Side-chain changes in a minibinder for a DUF1697 domain-containing protein

The starting design was a minibinder of 64 residues that laid two helices against a DUF1697 domain-containing protein from Bacteroidota, whose sequence here may represent a single domain. All structures and binding effects described below were computed, and none was measured.

Target sequence: MTIYLAFLRGVNVGGHRKIPMDKLCSMMTSLGFHHVRTYIQSGNIVFSAGDEFQSAIEMKITNGIQAVFGFEVPVIIHTEEAIRRIILSNPFIADHASGTENLFLCLLKSVPDQEGMNKLREKVFVGEQLIADGDHLFLKIDGSYGNAKLNNNYIEGKLKLAATTRNWKTITAMLALADSIRP

Starting binder sequence: MENREEREELERAFRRLRRRILEAMERGDRDALRQFYYVLRRVGRSEKARELMRLIERYLERNQ

In silico complex, binder last:
Amino acid sequence: MTIYLAFLRGVNVGGHRKIPMDKLCSMMTSLGFHHVRTYIQSGNIVFSAGDEFQSAIEMKITNGIQAVFGFEVPVIIHTEEAIRRIILSNPFIADHASGTENLFLCLLKSVPDQEGMNKLREKVFVGEQLIADGDHLFLKIDGSYGNAKLNNNYIEGKLKLAATTRNWKTITAMLALADSIRP
Amino acid sequence: MENREEREELERAFRRLRRRILEAMERGDRDALRQFYYVLRRVGRSEKARELMRLIERYLERNQ
Repeated sequence: MTIYLAFLRGVNVGGHRKIPMDKLCSMMTSLGFHHVRTYIQSGNIVFSAGDEFQSAIEMKITNGIQAVFGFEVPVIIHTEEAIRRIILSNPFIADHASGTENLFLCLLKSVPDQEGMNKLREKVFVGEQLIADGDHLFLKIDGSYGNAKLNNNYIEGKLKLAATTRNWKTITAMLALADSIRP
Repeated sequence: MENREEREELERAFRRLRRRILEAMERGDRDALRQFYYVLRRVGRSEKARELMRLIERYLERNQ
């Protein structure tokens, strides 16, 4: 059994793409996944699965959401171990003053091409930094994230890739849930 | 089921983190070391993460 974190792009935002979390957990269980937990209503799922390819798991979830809720949702999954590695690689850790409150992880559906990255980096916003690493971006956003210009929609538009952005508190809460379901 | 690329990425991540910790020790940056320790404690689960935590603990105890 492997523990996964799933991130759903853009669910329960402003009355759109409504997915009740209890129904999402029921759907995941019916697909054969175990120990399903959610964190807040943003489409953050922790679960365990047997020996399946990661791409097959993503497809099962994507197809399940379409079948049960009637709309397409991009799904990004990683093993809990991969997320731990990604967090430990964050170059903004110990970058003074702010601790972890202004750190965000942007997970990308795939590795962006150089053209997309060049477009993303063309504009620099005061107090907003990014560092790219494969299929994810580390973000440091001073001030309120709700006012950030380097937001998920902007990143998706420049890279032409689906993406999910989560703050440090969300990611570490999901890892705590992963710890709670480990046998 | 192991991904050889994922294992190599983990090793590189720990090597970079160790270097940053040692650099913080050289400059006496206790606040950076406490932040690294906090992150390791919350998200690290491997033997290598525990080794880095012990390294930081020994430094902080010895150097006040």

On the binder's first helix, E9 and L10 rested against target R85, with E9 also forming a salt bridge to it. Binder F14 covered target L88, and binder R20 hydrogen-bonded to the backbone of a target loop at N90, P91 and I93.

From the second helix, binder Q35, F36, V39 and V43 spread across a largely nonpolar target surface made of I87, L88, I93, A94, W168 and L175. Binder R42 hydrogen-bonded to target T172, and R45, in the loop beyond, lay among the target's charged R84, D179 and R182. Each candidate was built from, and compared with, the best design so far, called the template.

1. L17E caused a large predicted loss. In the template, L17 on the binder's first helix had only grazed target L88, but with glutamate there the binder could not be placed reliably. A charged group near a leucine gives up water without gaining a partner, which may explain why so light a contact was so sensitive.

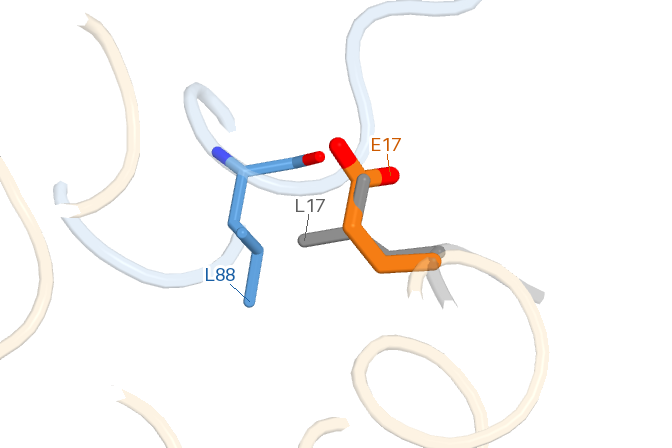
L17E beside target L88, with the old side chain in gray, the new one in orange and the target in blue. Throughout, dashed lines are the polar contacts of just the one model drawn; the text counts only contacts that most of the models share.

2. With R42V, predicted affinity was essentially unchanged, and the template stayed as it was. The arginine on the binder's second helix had hydrogen-bonded to target T172, whereas valine made a nonpolar contact with the same residue. Threonine offers both a hydroxyl and a methyl group, so either kind of partner can suit it, and the hydrogen bond appeared replaceable.

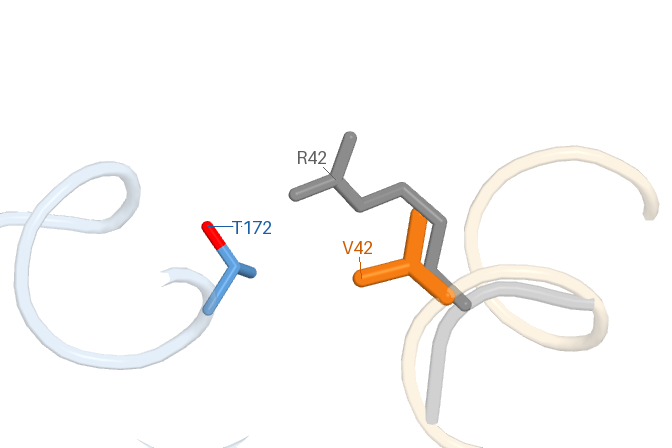
R42V shown with target T172.

3. R42F, at the same position, sharply decreased predicted affinity. Phenylalanine leaned on target T172, and its backbone hydrogen-bonded to target R84. Next door, binder V43 came to rest against R84 but lost its own backbone bond to that residue and its contact with target L175. Since valine had been tolerated, the likely problem was a broad, rigid ring shifting the end of the helix.

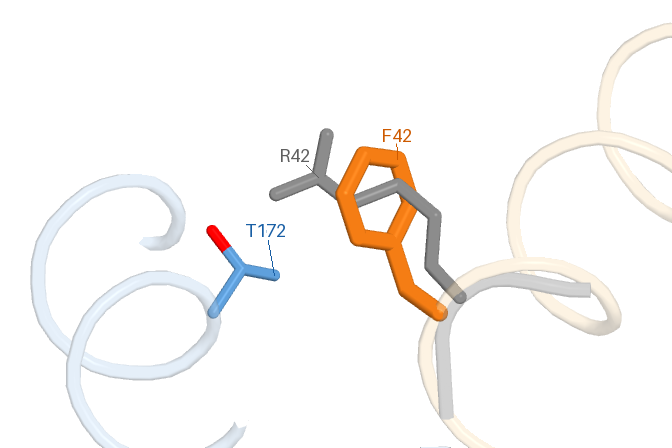
R42F and target T172 in close-up.

4. The predicted effect of A13H was strongly negative. Alanine on the binder's first helix had been just within reach of target R85 and S89, and the histidine variant had no dependable binding position. An alanine's sparse contacts can reflect a narrow gap, and the imidazole ring may not have fitted this one.

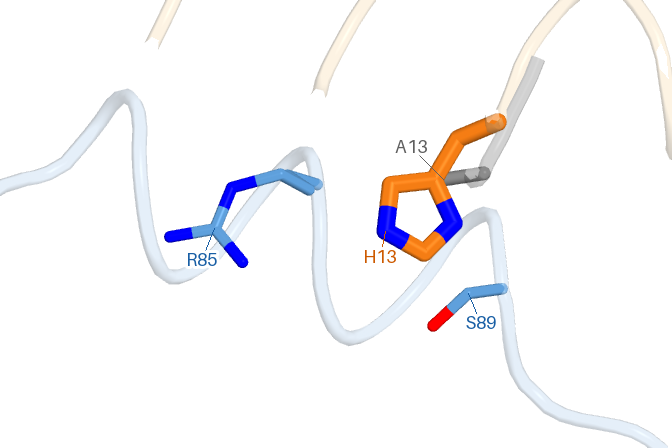
A13H next to target R85 and S89.

5. E9Y brought a large predicted loss. Tyrosine still lay against target R85 and added hydrogen bonds to target S89 and D133. The salt bridge from binder E9 to R85 disappeared, but binder E6 formed one instead. These contacts looked favorable and did not explain the result, a reminder that extra hydrogen bonds need not improve a design.

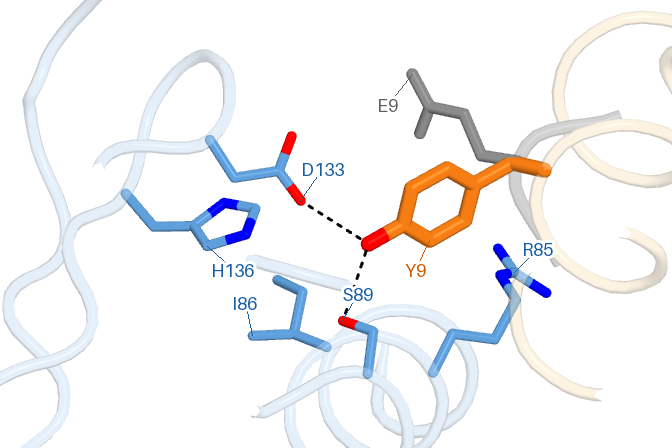
E9Y among target R85, I86, S89, D133 and H136.

6. Predicted affinity fell steeply with R45E. The binder's loop arginine had sat close to the like charges of target R84 and R182, so reversing its charge might have seemed helpful. However, it had also lain against both side chains and formed a salt bridge with target D179. Glutamate kept only a faint contact with D179, suggesting that the arginine's reach and that pairing had outweighed any repulsion.

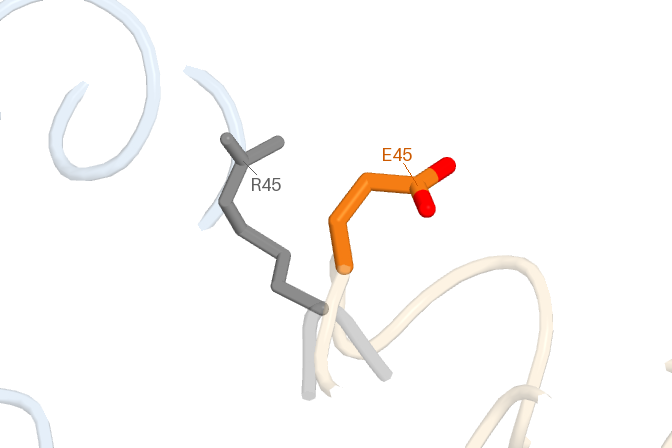
R45E with the old binder laid onto the new pose, where no target residue is near enough to be drawn.

7. V43D had a strongly negative predicted effect. Valine, at the end of the binder's second helix, had nestled among target I87, L88 and L175 while its backbone hydrogen-bonded to target R84. With aspartate, the modelled complex was too uncertain to interpret. The probable cost was burying a carboxylate among hydrocarbon side chains.

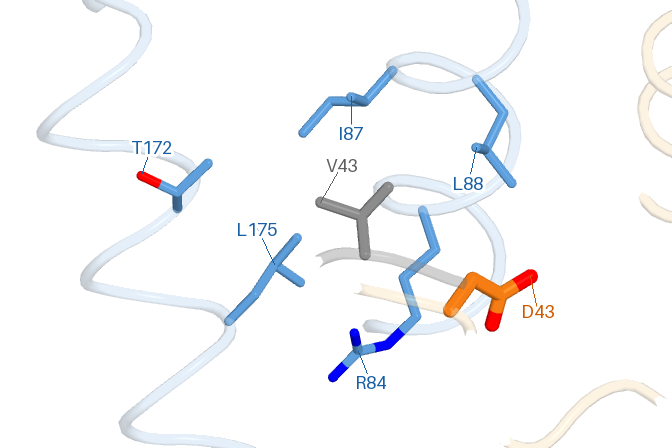
V43D laid onto the earlier design's pose, with target R84, I87, L88, T172 and L175.

8. For G44F, the predicted loss was also large. This glycine in the binder's loop had made no consistent contact with the target, yet the variant could not be positioned with confidence. Glycine can adopt backbone angles that other residues resist, so phenylalanine may have distorted the turn between binder V43 and R45, or simply crowded it.

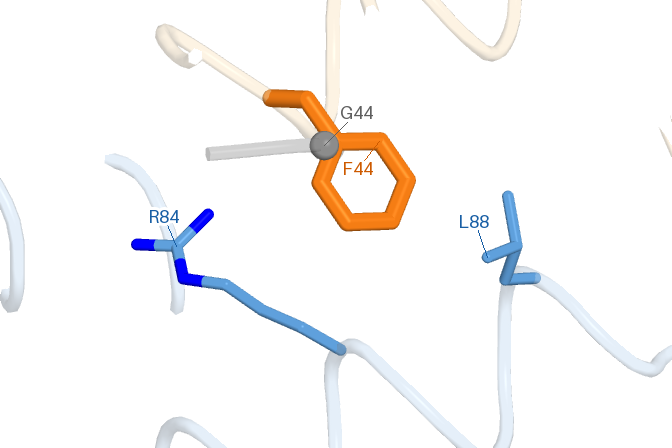
G44F near target R84 and L88.

9. F36L decreased predicted affinity by a wide margin. The ring on the binder's second helix had covered target I93 and A94, and the leucine variant yielded no trustworthy arrangement of the two proteins. Both side chains are hydrophobic, so the position seemed to need the size or flat face of phenylalanine as well.

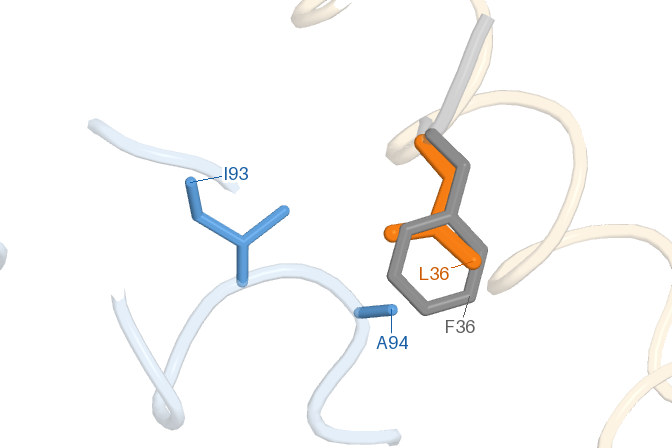
F36L alongside target I93 and A94.

10. Q35A produced a predicted loss. Glutamine on the binder's second helix had touched target A94 and hydrogen-bonded to its backbone, while alanine contacted target I93 instead. Elsewhere, binder R20 lost its close contact with target P91, binder E6 met target T79, and binder R45 gained a salt bridge to target E80. Such scattered differences suggested that the binder had shifted slightly once its hold on the target loop loosened.

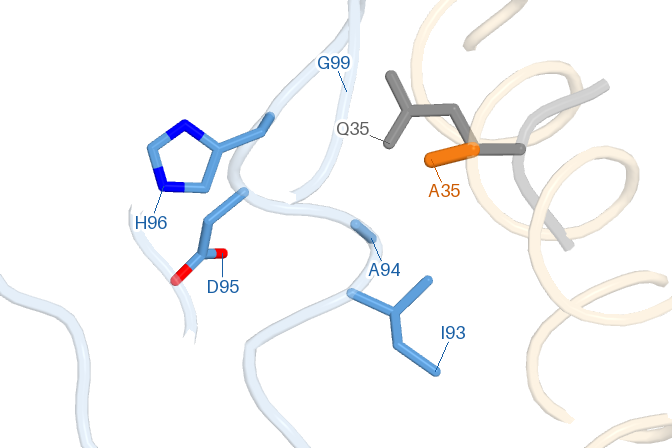
Q35A with target I93, A94, D95, H96 and G99.

11. The predicted effect of R20E was heavily negative. Arginine on the binder's first helix had lain against target P91 and hydrogen-bonded to the backbone of N90, P91 and I93. No reliable binding mode emerged for the variant. Arginine can donate hydrogen bonds to several backbone carbonyls at once, and the shorter, negatively charged glutamate presumably could not stand in for it.

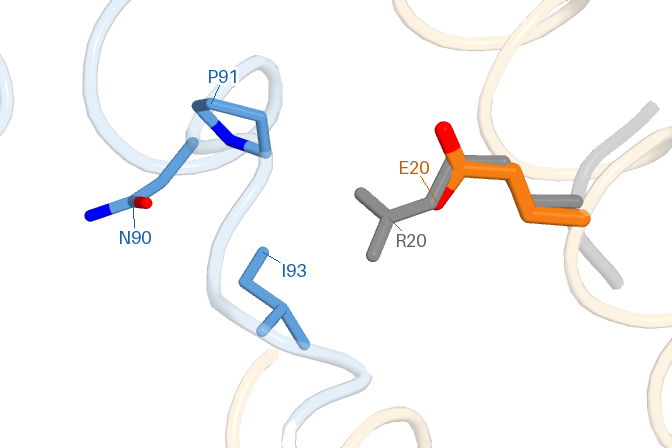
R20E by the target loop residues N90, P91 and I93.

12. V43I lowered predicted affinity, though less severely than aspartate had at this position. Isoleucine preserved the backbone bond to target R84 and the contacts with target I87 and L175, but no longer met L88. The chemistry still matched the site, so the extra carbon probably spoiled a snug fit.

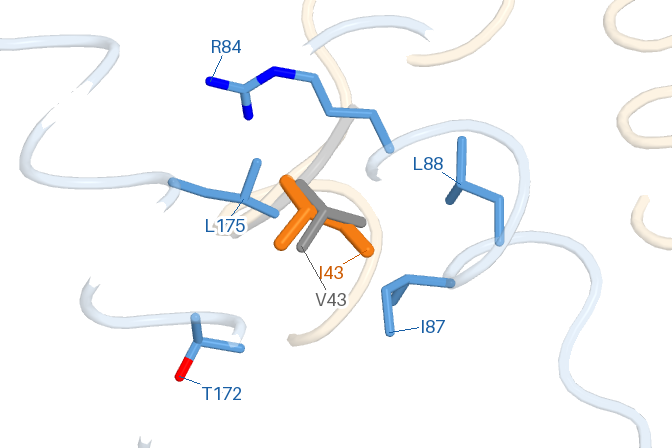
V43I surrounded by target R84, I87, L88, T172 and L175.

13. With E9W, the predicted loss was large. Tryptophan lay against target R85 and S89, but the glutamate's salt bridge to R85 was gone and no replacement appeared. Tyrosine had fared poorly even with a replacement bridge from binder E6, so aromatic bulk was a more plausible shared cause than the missing charge.

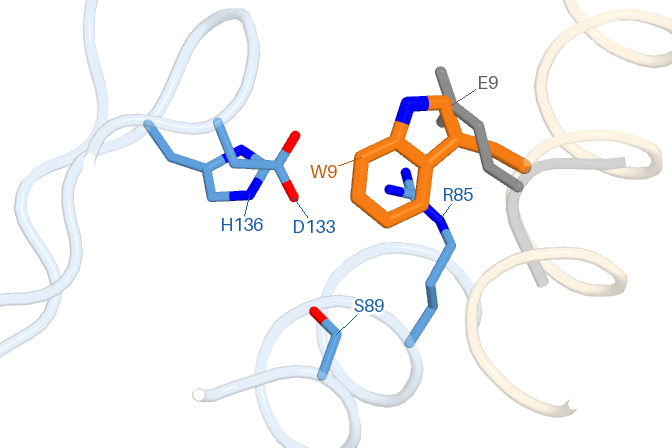
E9W with target R85, S89, D133 and H136.

14. V43Q led to a steep decrease in predicted affinity. The valine's fit among target I87, L88 and L175 gave way to a complex with no well-defined placement. Glutamine is neutral, but it is longer than valine and its amide needs hydrogen-bonding partners. Together with aspartate and isoleucine, it pointed to a site that favored a compact, nonpolar side chain.

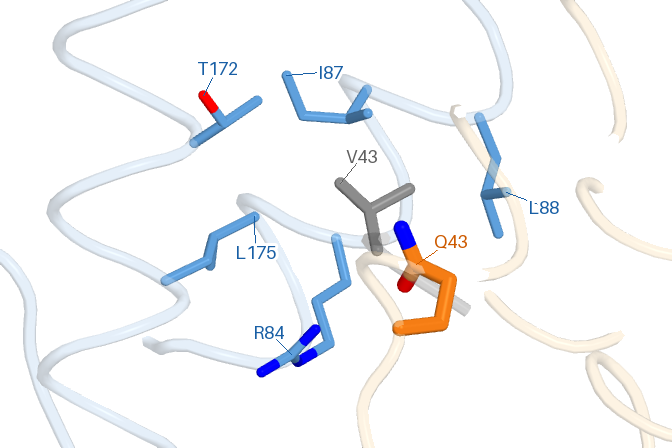
V43Q shown against target R84, I87, L88, T172 and L175.

15. E9L gave a predicted gain and became the new template. Leucine kept the contact with target R85 while giving up the salt bridge, and binder E6, about a helical turn away, now both rested against R85 and paired with its charge. Leucine probably suited the hydrocarbon stem of the arginine without the bulk of an aromatic ring. The E6 bridge alone was unlikely to explain the gain, since it had also appeared with E9Y.

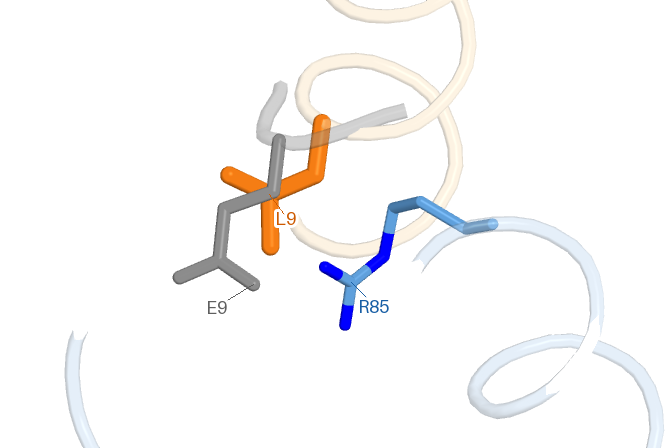
E9L beside target R85.

16. L10M increased predicted affinity, and this candidate, which retained E9L, became the template. Leucine on the binder's first helix had contacted target R85, while methionine reached both R84 and R85. Its longer, unbranched side chain is flexible, which may have let it settle along the nonpolar portions of the neighboring arginines.

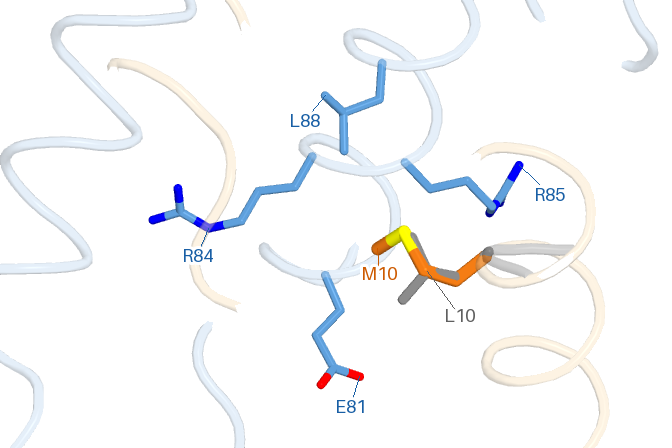
L10M with target E81, R84, R85 and L88.

17. The predicted effect of A13T was roughly neutral, so the change was not carried forward. Where alanine had skimmed target R85 and S89, threonine sat firmly against L88 and S89, but binder M10 lost its contact with target R84. The two differences may have offset each other. The position apparently had room for threonine, though not for the histidine tried earlier.

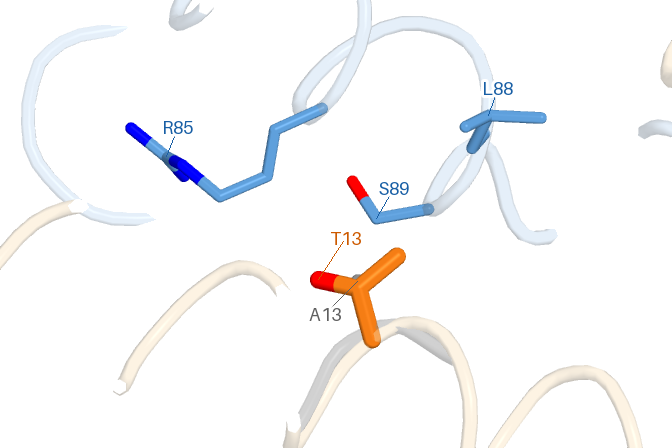
A13T near target R85, L88 and S89.

18. V39F resulted in a predicted loss. On the binder's second helix, phenylalanine kept the valine's contacts with target I93 and W168 and extended to I87 and L88. Binder R42 also settled against target T172, while binder M10 lost touch with target R84. That last contact had also vanished with A13T at no net cost, so the contacts did not fully explain the decrease. The ring may have overfilled the space between the proteins.

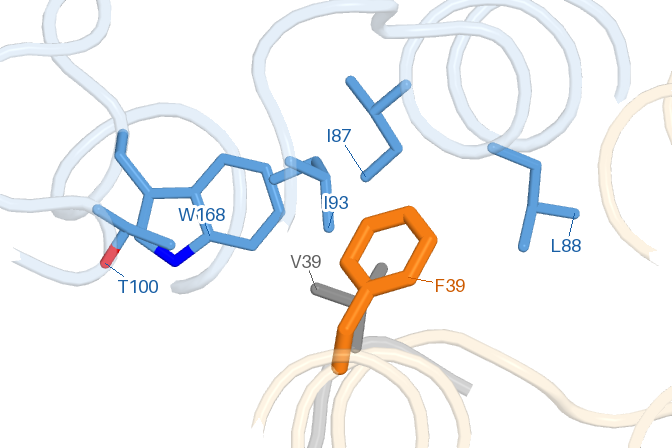
V39F among target I87, L88, I93, T100 and W168.

The best design overall was E9L+L10M, which showed a large predicted gain over the start and a confidently modelled interface.

Final binder sequence: MENREERELMERAFRRLRRRILEAMERGDRDALRQFYYVLRRVGRSEKARELMRLIERYLERNQ

In this design, binder E6, L9 and M10 gathered around target R85, with E6 also touching target A82. Most other contacts persisted. Binder Q35, however, lay against target A94 and G99 without its earlier hydrogen bond, and binder R45 no longer formed its salt bridge to target D179.

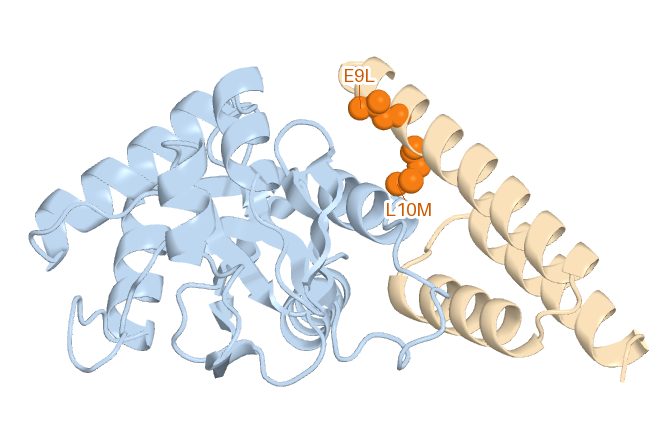
The whole final complex, with the target in pale blue, the binder in pale orange and the side chains changed by E9L+L10M as orange spheres.

For this target, the predictions favored a closely fitted nonpolar center. That meant compact valines at binder positions 39 and 43, against target I87, L88, I93, W168 and L175, and phenylalanine at 36 over target I93 and A94. Binder F14 covered target L88 throughout the retained designs but was never varied. Around target R84 and R85, the preferred side chains were leucine at 9 and methionine at 10, with binder E6 supplying the opposite charge.

Toward the edges, the predictions favored arginine at 20 and glutamine at 35 for the target's loop, along with glycine at 44 and arginine at 45 in the binder's own loop. Position 13 accepted alanine or threonine, and position 42 accepted arginine or valine. The changes they disfavored were rings at 9, 13, 39, 42 and 44, acidic residues at 17, 20, 43 and 45, smaller side chains at 35 and 36, and longer ones at 43.